Scientist: This site poses a mixed chemical problem: a binder has to cover greasy strand residues while satisfying the charged and polar groups around them. The target is the probable cobalt-precorrin-6B C(15)-methyltransferase (decarboxylating) from Thermoplasma acidophilum, and the design is a helical minibinder of 94 residues.

Target sequence: MRMEGENWVYEVRGIPDEFFQRSEGIPMTKREIRIISLSDLRIRPGMRVMDIGCGSGSMTVEISNIIGENGSVTGLDVSGEAADLTMRNCRNLCRFSNYRIVISDVYKYDSDEEFDAVFVGGGTARIHDLFERIERMVHHASRVVVNAIQIHTAYLSLEEMNTRGYSGVNITQVMVSNGMRTSEGYAMIARNPVFIISGDAP

Starting binder: SEEQDAKNLAYLKKQMRKAAKKMDETKARIDAGEDPEALMVKFLKYGKIFNLIEDFIEFMELNGGKGKSQGYTLEELTEALFERLKELFAEADA

Computed backbone of the complex, before any changes:
């Protein structure tokens, strides 16, 4: 018996984080951030989508289930361990065989494939070079969404989009805290705030 | 202290790896056709443990200075987490 999206029977996006297998040291885009990022990606059935820095695969899984059998999602990560974990989570939670996981450095990724949407959850050390690669991945009106923890990464992403003539450029900062039971009640455990930068490629 | 913080971090990372291992083992049993409804509950409980620890480690980095947050010191929150983990593992292991 497989753990598939079948056990998450609701139409609402945002598979709870505990449904994904995990490995210490391999990051995952958490549910609240996933929901907002998926909304900003504006993905629809049939789309071709790139997931840069797929990590534990939570965005890859969510994208796979939205775009359906006639779409495709490519998950990219430099880490073989992350790619393996993403593959396992896709096998467990994807309803379609529409995903491909590639072990590659995004700065050296060589493909003439274009995508309707590009999500960036990692690989942001060299933002200018990243956007040069993204430029080869997109067509007119492709959606690009970047998640960043550091203000520097967020600022440079925003500047690259503006300089390259993206339209509808937006930035939102999301802060999430979850409660942990204490003897007196609950303490709120805050995660690092996340910047979500989005825009349409020219 | 820095020494105690390092020990707490090492302990938390060990518990995180334990939760992940338990998830993998439980998934393998589900895949083998063992009592999938009960084992799915266990799987999700271990997943919650992993994600709670991960969030707390991130919180420690965010609040690594001295003083209180919400009326608690980092030491008090760490102790509360340790007690909570005992409860959660006991529930998942049952």
């Amino acid at each position: 018996m497989r753990m598939e999206g079948e056990n998450w029977v609701y139409e609402v996006r945002g598979i709870p984080d505990e449904f994904f297998q995990r490995s210490e040291g391999i990051p995952m885009t958490k549910r609240e951030i996933r929901i907002i990022s998926l909304s900003d990606l504006r993905i629809r059935p049939g789309m071709r989508v790139m997931d840069i820095g797929c990590g534990s695969g939570s965005m890859t899984v969510e994208i796979s289930n939205i775009i359906g059998e006639n779409g495709s999602v490519t998950g990219l990560d430099v880490s073989g361990e992350a790619a393996d974990l993403t593959m396992r989570n896709c096998r467990n939670l994807c309803r379609f065989s529409n995903y491909r996981i590639v072990i590659s450095d995004v700065y050296k990724y060589d493909s003439d494939e274009e995508f309707d949407a590009v999500f960036v959850g990692g690989g942001t050390a060299r933002i200018h070079d990243l956007f040069e690669r993204i430029e080869r991945m997109v067509h007119h009106a492709s959606r690009v969404v970047v998640n960043a923890i550091q203000i520097h990464t967020a600022y440079l992403s925003l500047e690259e989009m503006n300089t390259r003539g993206y339209s509808g450029v937006n930035i939102t900062q999301v802060m999430v805290s979850n409660g942990m039971r204490t003897s007196e009640g609950y303490a709120m455990i805050a995660r690092n705030p996340v910047f979500i930068i989005s825009g349409d490629a020219p | 202290s820095e020494e105690q913080d390092a020990k707490n971090l090492a302990y938390l990372k060990k518990q995180m790896r334990k939760a992940a291992k338990k998830m993998d083992e439980t998934k393998a049993r589900i895949d083998a056709g063992e009592d999938p409804e009960a084992l799915m509950v266990k799987f999700l409980k271990y997943g919650k443990i992993f994600n709670l620890i991960e969030d707390f480690i991130e919180f420690m980095e965010l609040n690594g200075g001295k003083g209180k947050s919400q009326g608690y010191t980092l030491e008090e929150l760490t102790e509360a987490l340790f007690e909570r983990l005992k409860e959660l593992f006991a529930e998942a292991d049952a």

Colleague: Every structure and effect here comes from prediction, and none from measurement. Each mutant is built on the best binder so far, the reference, and compared with it.

Scientist: Compared with the starting binder, does E37A+L62Q+L81A improve binding?

Colleague: Yes, predicted binding improves slightly, and this becomes the reference. In a binder loop, L62 only grazes the target, whereas Q62 hydrogen-bonds to target N192 and the backbone of target A190. That may supply the gain, though the changes come together. A81 in helix 3 still touches target M180, and position 37 has no lasting contact either way.

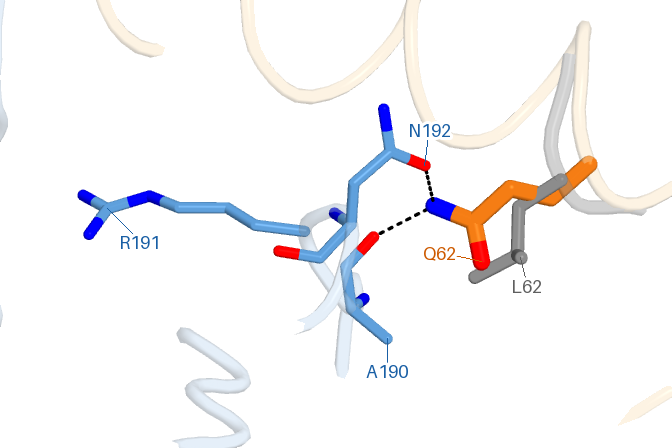
L62Q near target A190, R191 and N192, with the old side chain gray, the new one orange and target residues blue. Throughout, dashed lines are the polar contacts of just the one model drawn; the description keeps to bonds found in a majority of the models.

Scientist: Does D24K+F59Y+A81M weaken or strengthen the association?

Colleague: It strengthens the modelled association, so all three carry forward. Y59 keeps the contact with target I189, and the longer M81 may cover target M180 better than alanine. In helix 1, however, K24 gives up a hydrogen bond to target Q21 and replaces a salt bridge to target R88 with a like-charge encounter. The contacts leave the gain largely unexplained.

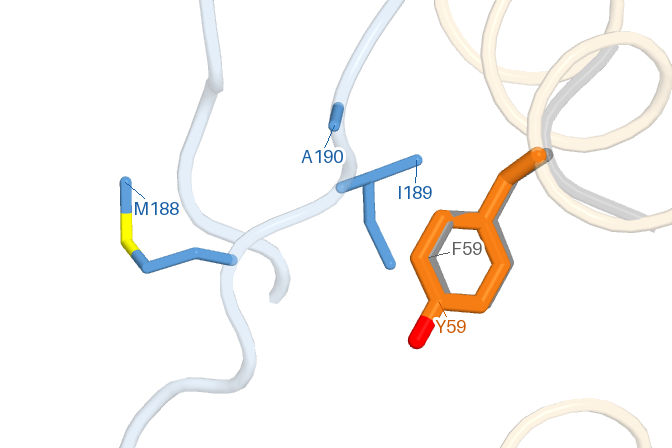
F59Y beside target M188, I189 and A190.

Scientist: Does M40Y+L44F+A80L improve recognition of the target?

Colleague: No, predicted recognition is about the same, and the reference stays. In helix 2, Y40 loses methionine's contacts with target E6 and F19, while F44 lies against target E18 and F19 as leucine does. L80 reaches target T182, but binder Y72 lets go of it, so gains and losses may cancel.

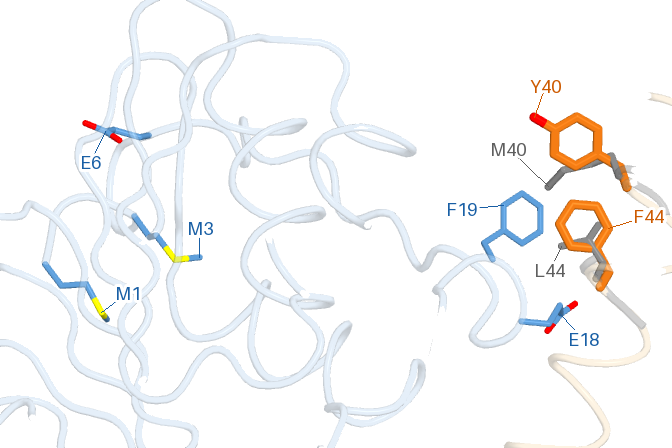
L44F and M40Y with target M1, M3, E6, E18 and F19.

Scientist: Is M23K+F50Q+D55Q worth pursuing?

Colleague: No, it is predicted to bind worse. Binder F50 spans target loop residues R22, S23 and E24, while Q50 reaches only the arginine. Neutral Q55 finds hydrogen bonds but forfeits the salt bridge to target K30. The pose shifts, and new bonds from K23 to the target backbone at E18 and F20 apparently cannot compensate.

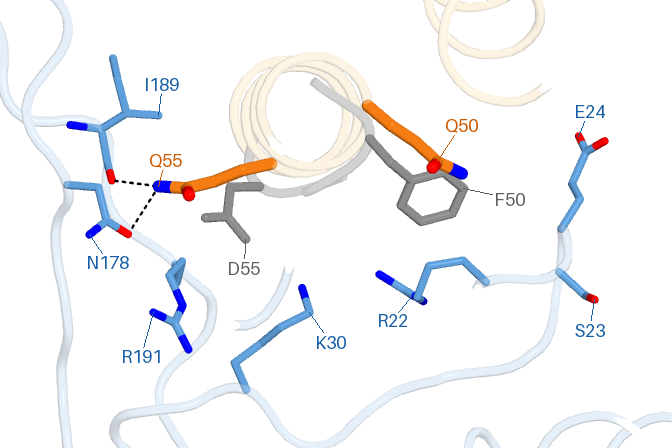
D55Q and F50Q with target R22, S23, E24, K30, N178, I189 and R191.

Scientist: Does N51Q+D55Q+Q62Y outperform the reference?

Colleague: No, it underperforms in the prediction. Q51 touches target D17 instead of hydrogen-bonding to target R22. Q55 again lacks the bridge to target K30, and Y62 rests on target N192 and P193 without glutamine's bond to the target A190 backbone. Any of these polar losses could contribute.

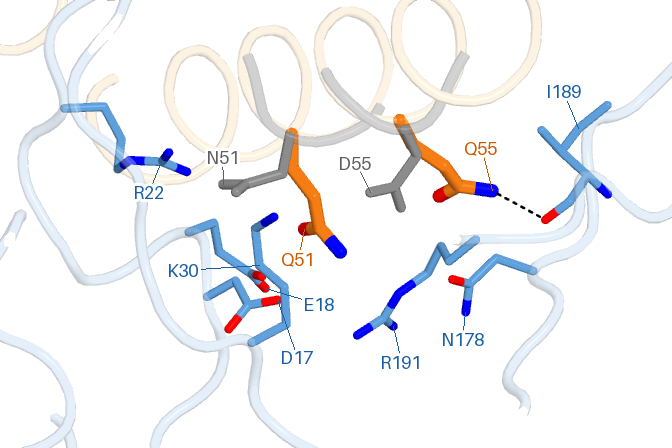
D55Q and N51Q with target D17, R22, K30, N178, I189 and R191.

Scientist: Does K24D+Y59F+E79K retain less affinity than the reference?

Colleague: No, its predicted affinity is higher, making it the new reference. Restoring D24 recovers the hydrogen bond to target Q21 and the salt bridge to target R88, a plausible benefit over lysine. F59 still meets target I189. Position 79 in helix 3 makes no steady contact with either charge, though an indirect contribution remains possible.

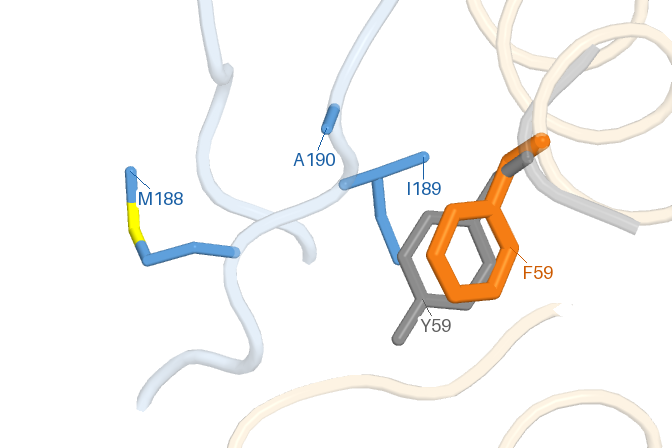
Y59F beside target M188, I189 and A190.

Scientist: Against that reference, does N8D+K48R+N51D improve binding?

Colleague: No, predicted binding declines sharply. R48 adds a salt bridge to target E18, and D51 forms one with target R22, but D51 also sits near the target's acidic D17 and E18. Binder D55 and E87 lose their bridges to target R191 and R181, respectively. Those costs may outweigh the gains. Position 8 stays off the interface.

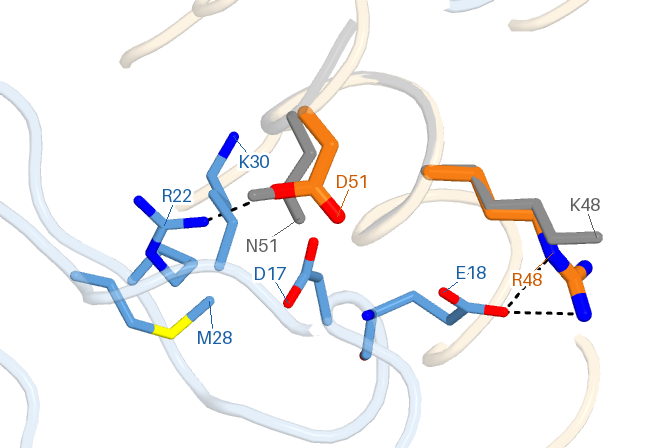
N51D and K48R with target D17, E18, R22, M28 and K30.

Scientist: Does D24K+M40Q+M81L weaken or strengthen the association?

Colleague: Neither, by prediction. K24 again faces positive target R88, so the aspartate's salt bridge seems dispensable in this combination. Q40 exchanges methionine's spread over target M3, G5 and E6 for contact with the glutamate alone, including a backbone hydrogen bond. L81 keeps target M180 covered.

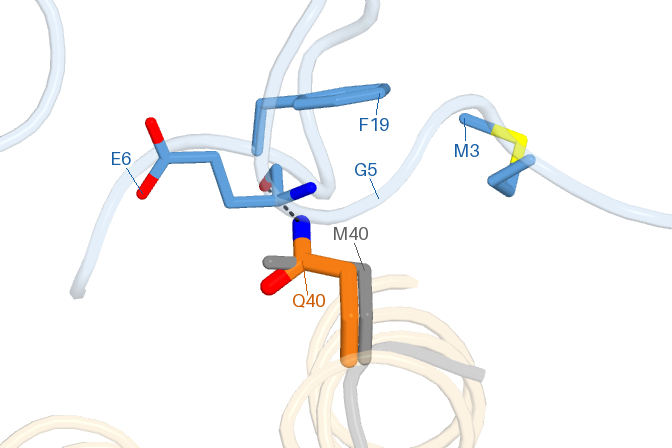
M40Q near target M3, G5, E6 and F19.

Scientist: Does F43H+F56R+Q70M give better recognition?

Colleague: No, modelled recognition worsens. F43 nestles against target F19 and Q21, whereas H43 only hydrogen-bonds to the glutamine. F56 covers target M180 and I189, while charged R56 scarcely reaches the isoleucine. M70 also leaves target M188. Poorer coverage of hydrophobic surface is a likely cause.

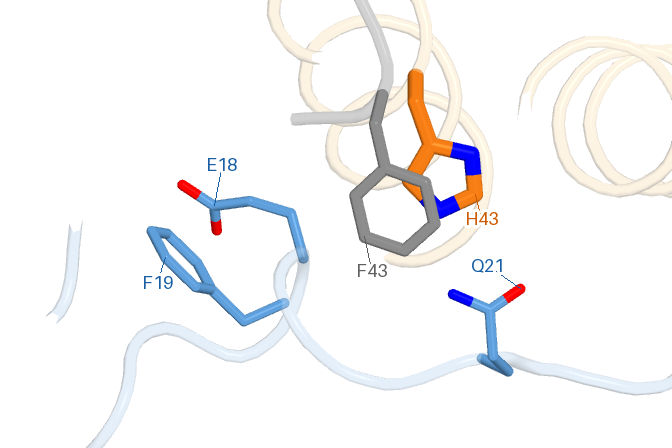
F43H beside target E18, F19 and Q21.

Scientist: Is M40P+N51D+S69I worth pursuing for binding?

Colleague: Not for binding, which is predicted to stay level. P40 keeps only target G5, and loop residue I69 loses serine's bond to the target M188 backbone. D51 has the same mix of attraction and repulsion as before, so it seems insufficient to explain the earlier steep drop.

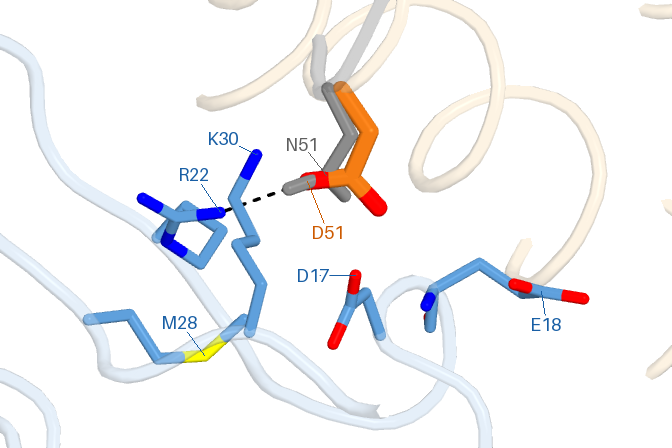
N51D among target D17, E18, R22, M28 and K30.

Scientist: Does K27T+L44R+K48R outperform the reference?

Colleague: No, it is expected to underperform slightly. The shorter T27 hydrogen-bonds to target Q21 but loses lysine's hold on target N92. R44 and R48 keep their old neighbours and add salt bridges to target E6 and E18, respectively. Such bridges may earn little when water competes for the charges.

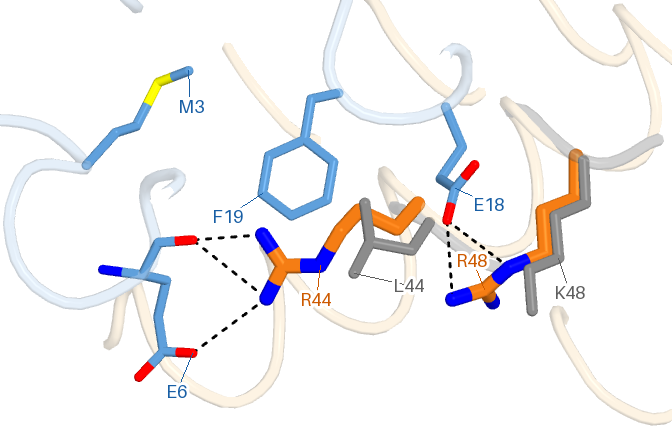
L44R and K48R with target M3, E6, E18 and F19.

Scientist: Does A20D+S69D+M81I retain less affinity?

Colleague: Yes, computed affinity falls. Like alanine, D20 only brushes the target loop, but it brings a negative charge toward target E24. D69 loses the bond to the target M188 backbone, while I81 still meets target M180. Binder F50 and D24 also lose their links to target E24 and Q21, respectively, suggesting a disturbed fit along that loop.

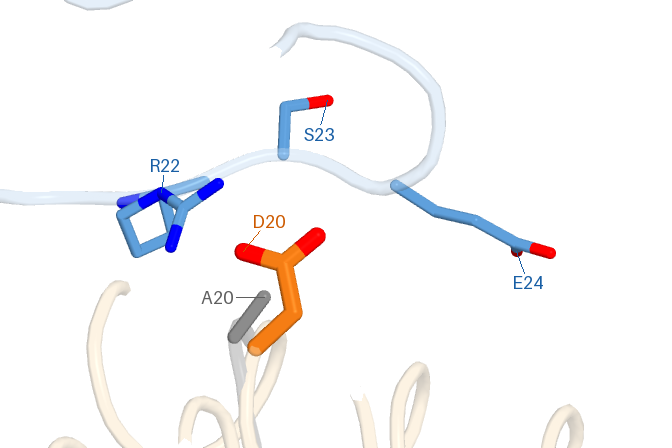
A20D near target R22, S23 and E24.

Scientist: Does D24P+F50Q+F59W improve binding over the reference?

Colleague: No, predicted binding is far worse, and the binder's placement is too uncertain to read contacts from. Proline may disrupt helix 1, Q50 removes the ring that lies along the target loop, and tryptophan may be too bulky beside target I189. None of these explanations is isolated.

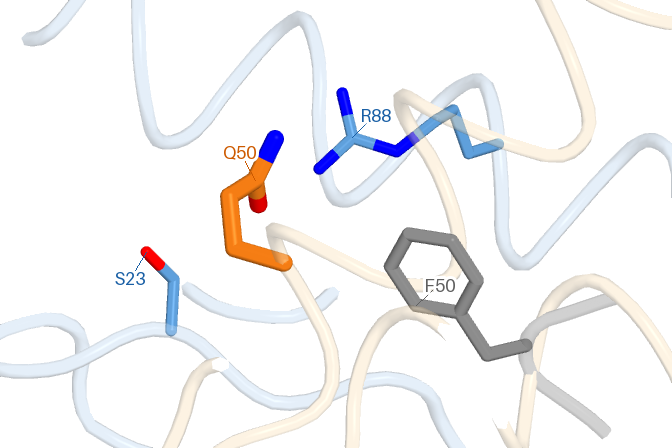
F50Q with target S23 and R88, the old binder laid onto the new pose.

Scientist: Does K27R+Q62E+M81L weaken or strengthen the association?

Colleague: It does neither in the prediction. R27 still reaches target Q21 and N92, though it approaches positive target R2. E62 touches target N192 without glutamine's hydrogen bonds, and L81 stays on target M180. Side chains of similar size seem tolerated here.

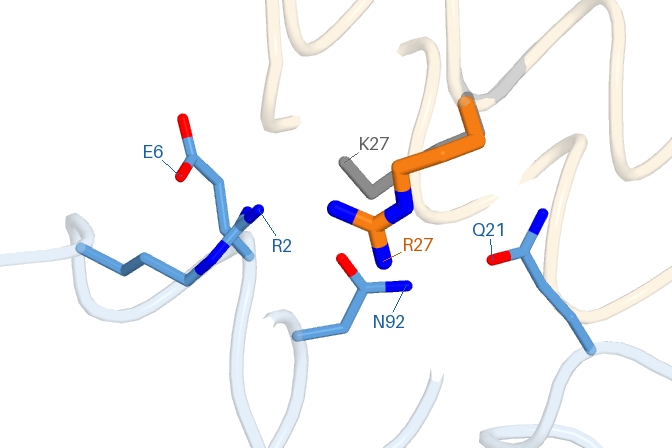
K27R with target R2, E6, Q21 and N92.

Scientist: Does K27R+F59Y+Q70A improve recognition?

Colleague: No, predicted recognition is essentially unaffected. This time R27 forms a salt bridge with target E6, and Y59 extends from target I189 to A190. Meanwhile A70 loses target M188, and binder F56 slips off target M180, perhaps offsetting those additions.

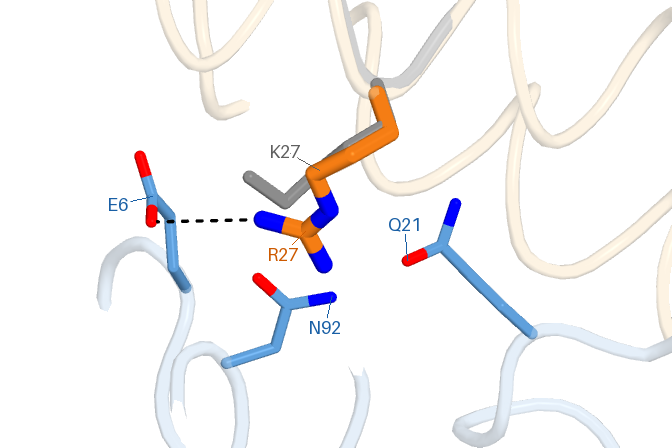
K27R beside target E6, Q21 and N92.

Scientist: Is G47R+L52F+E58S worth pursuing?

Colleague: No, it is predicted to bind far worse. In helix 2, R47 bonds to the target backbone at E18 and F20, where glycine hardly makes contact, and F52 gains target M180. But S58 loses glutamate's contact with target R191, and binder M16 and R17 leave target E24. The added bulk may push helix 1 out of place.

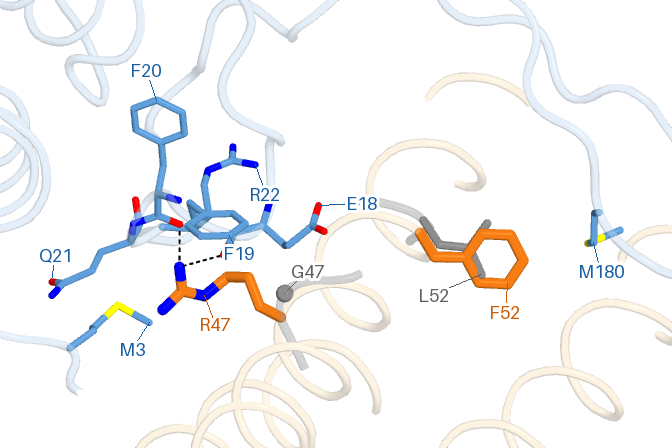
G47R and L52F with target E18, F19, F20, Q21, R22 and M180.

Scientist: Does F59Y+Q62E+Q70A outperform the reference?

Colleague: No, they are predicted to perform alike. Y59 adds contact with target A190, while E62 drops the bond to that residue's backbone but keeps one to target N192. A70 again leaves target M188, suggesting that this contact is expendable.

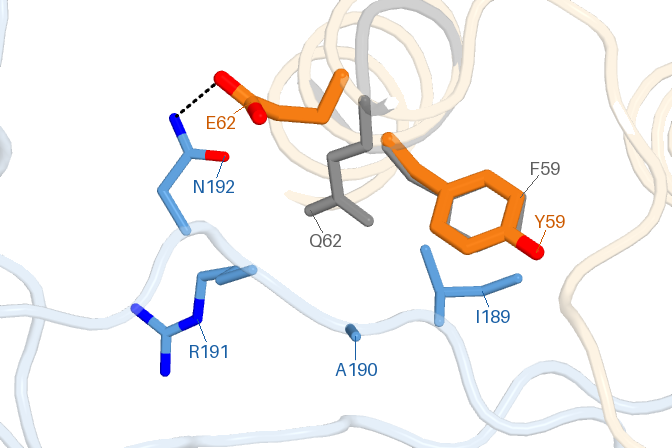
Q62E and F59Y with target I189, A190, R191 and N192.

Scientist: Does F59Y+Q70E+M81L retain less affinity?

Colleague: No, expected affinity is about the same. Y59 again covers target I189 and A190, E70 loses glutamine's contact with target M188, and L81 takes methionine's place against target M180. That fits the tolerance already seen at these positions.

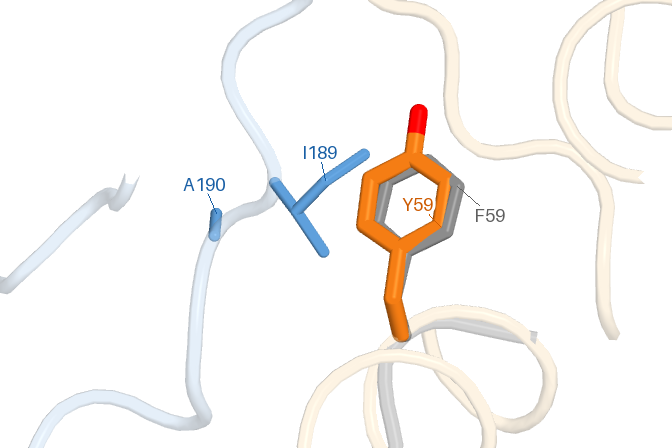
F59Y beside target I189 and A190.

Scientist: Compared with the reference, does A37E+M40Q+Q62L improve binding?

Colleague: No, predicted binding declines greatly. L62 leans on target R191 and N192, but its side chain cannot hydrogen-bond. Q40 keeps only target E6, and E37 has no stable partner. Since M40Q also appears in a neutral mutant, suspicion falls on the two reversions, though the contacts hardly explain so large a drop.

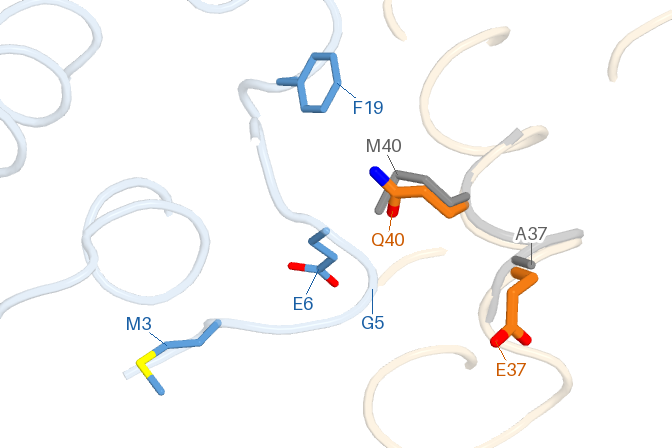
M40Q and A37E with target M3, G5, E6 and F19.

Scientist: Which design is best overall?

Colleague: The reference established by K24D+Y59F+E79K. Its net changes are E37A+L62Q+E79K+L81M. It is predicted to bind far better than the start, with a confidently modelled interface.

Final binder: SEEQDAKNLAYLKKQMRKAAKKMDETKARIDAGEDPAALMVKFLKYGKIFNLIEDFIEFMEQNGGKGKSQGYTLEELTKAMFERLKELFAEADA

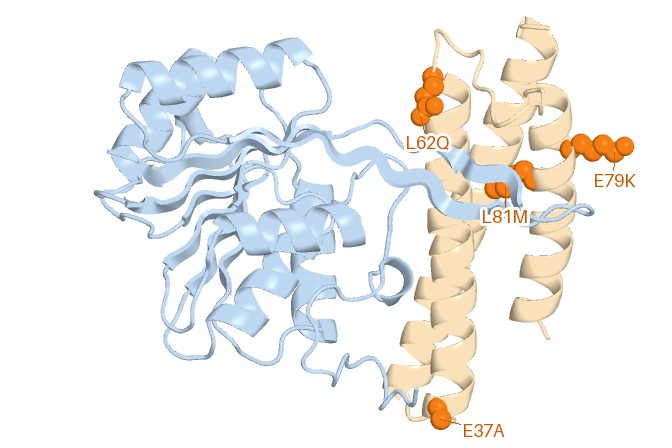
The whole final complex, target pale blue and binder pale orange, with side chains that differ from the start as orange spheres.

Scientist: So what does this target want from a binder?

Colleague: The predictions favor an aromatic face on helix 2, although grouped changes make each assignment an inference. F43 meets target F19 and Q21, F50 follows the target loop from R22 to E24, and F56 covers target M180 and I189. Position 59 accepts phenylalanine or tyrosine, and position 81, also on target M180, accepts methionine or leucine.

Around that face, they favor matched polar groups: acidic E54 and D55 toward the target's basic R22, K30 and R191, N51 bonding to target R22, and E58 plus glutamine or glutamate at 62 near target N192. On helix 1, a long basic residue at 27 reaches target N92, and D24 suits target R88 without being essential. Positions 40 and 70 are more forgiving.

The predictions disfavor combinations that replace the rings at 43, 50 or 56 with polar side chains, neutralize D55, put leucine or tyrosine at 62, crowd G47, or place aspartate at 20 or proline at 24. Extra salt bridges and hydrogen bonds offer no assurance of a gain when existing contacts are lost along the way.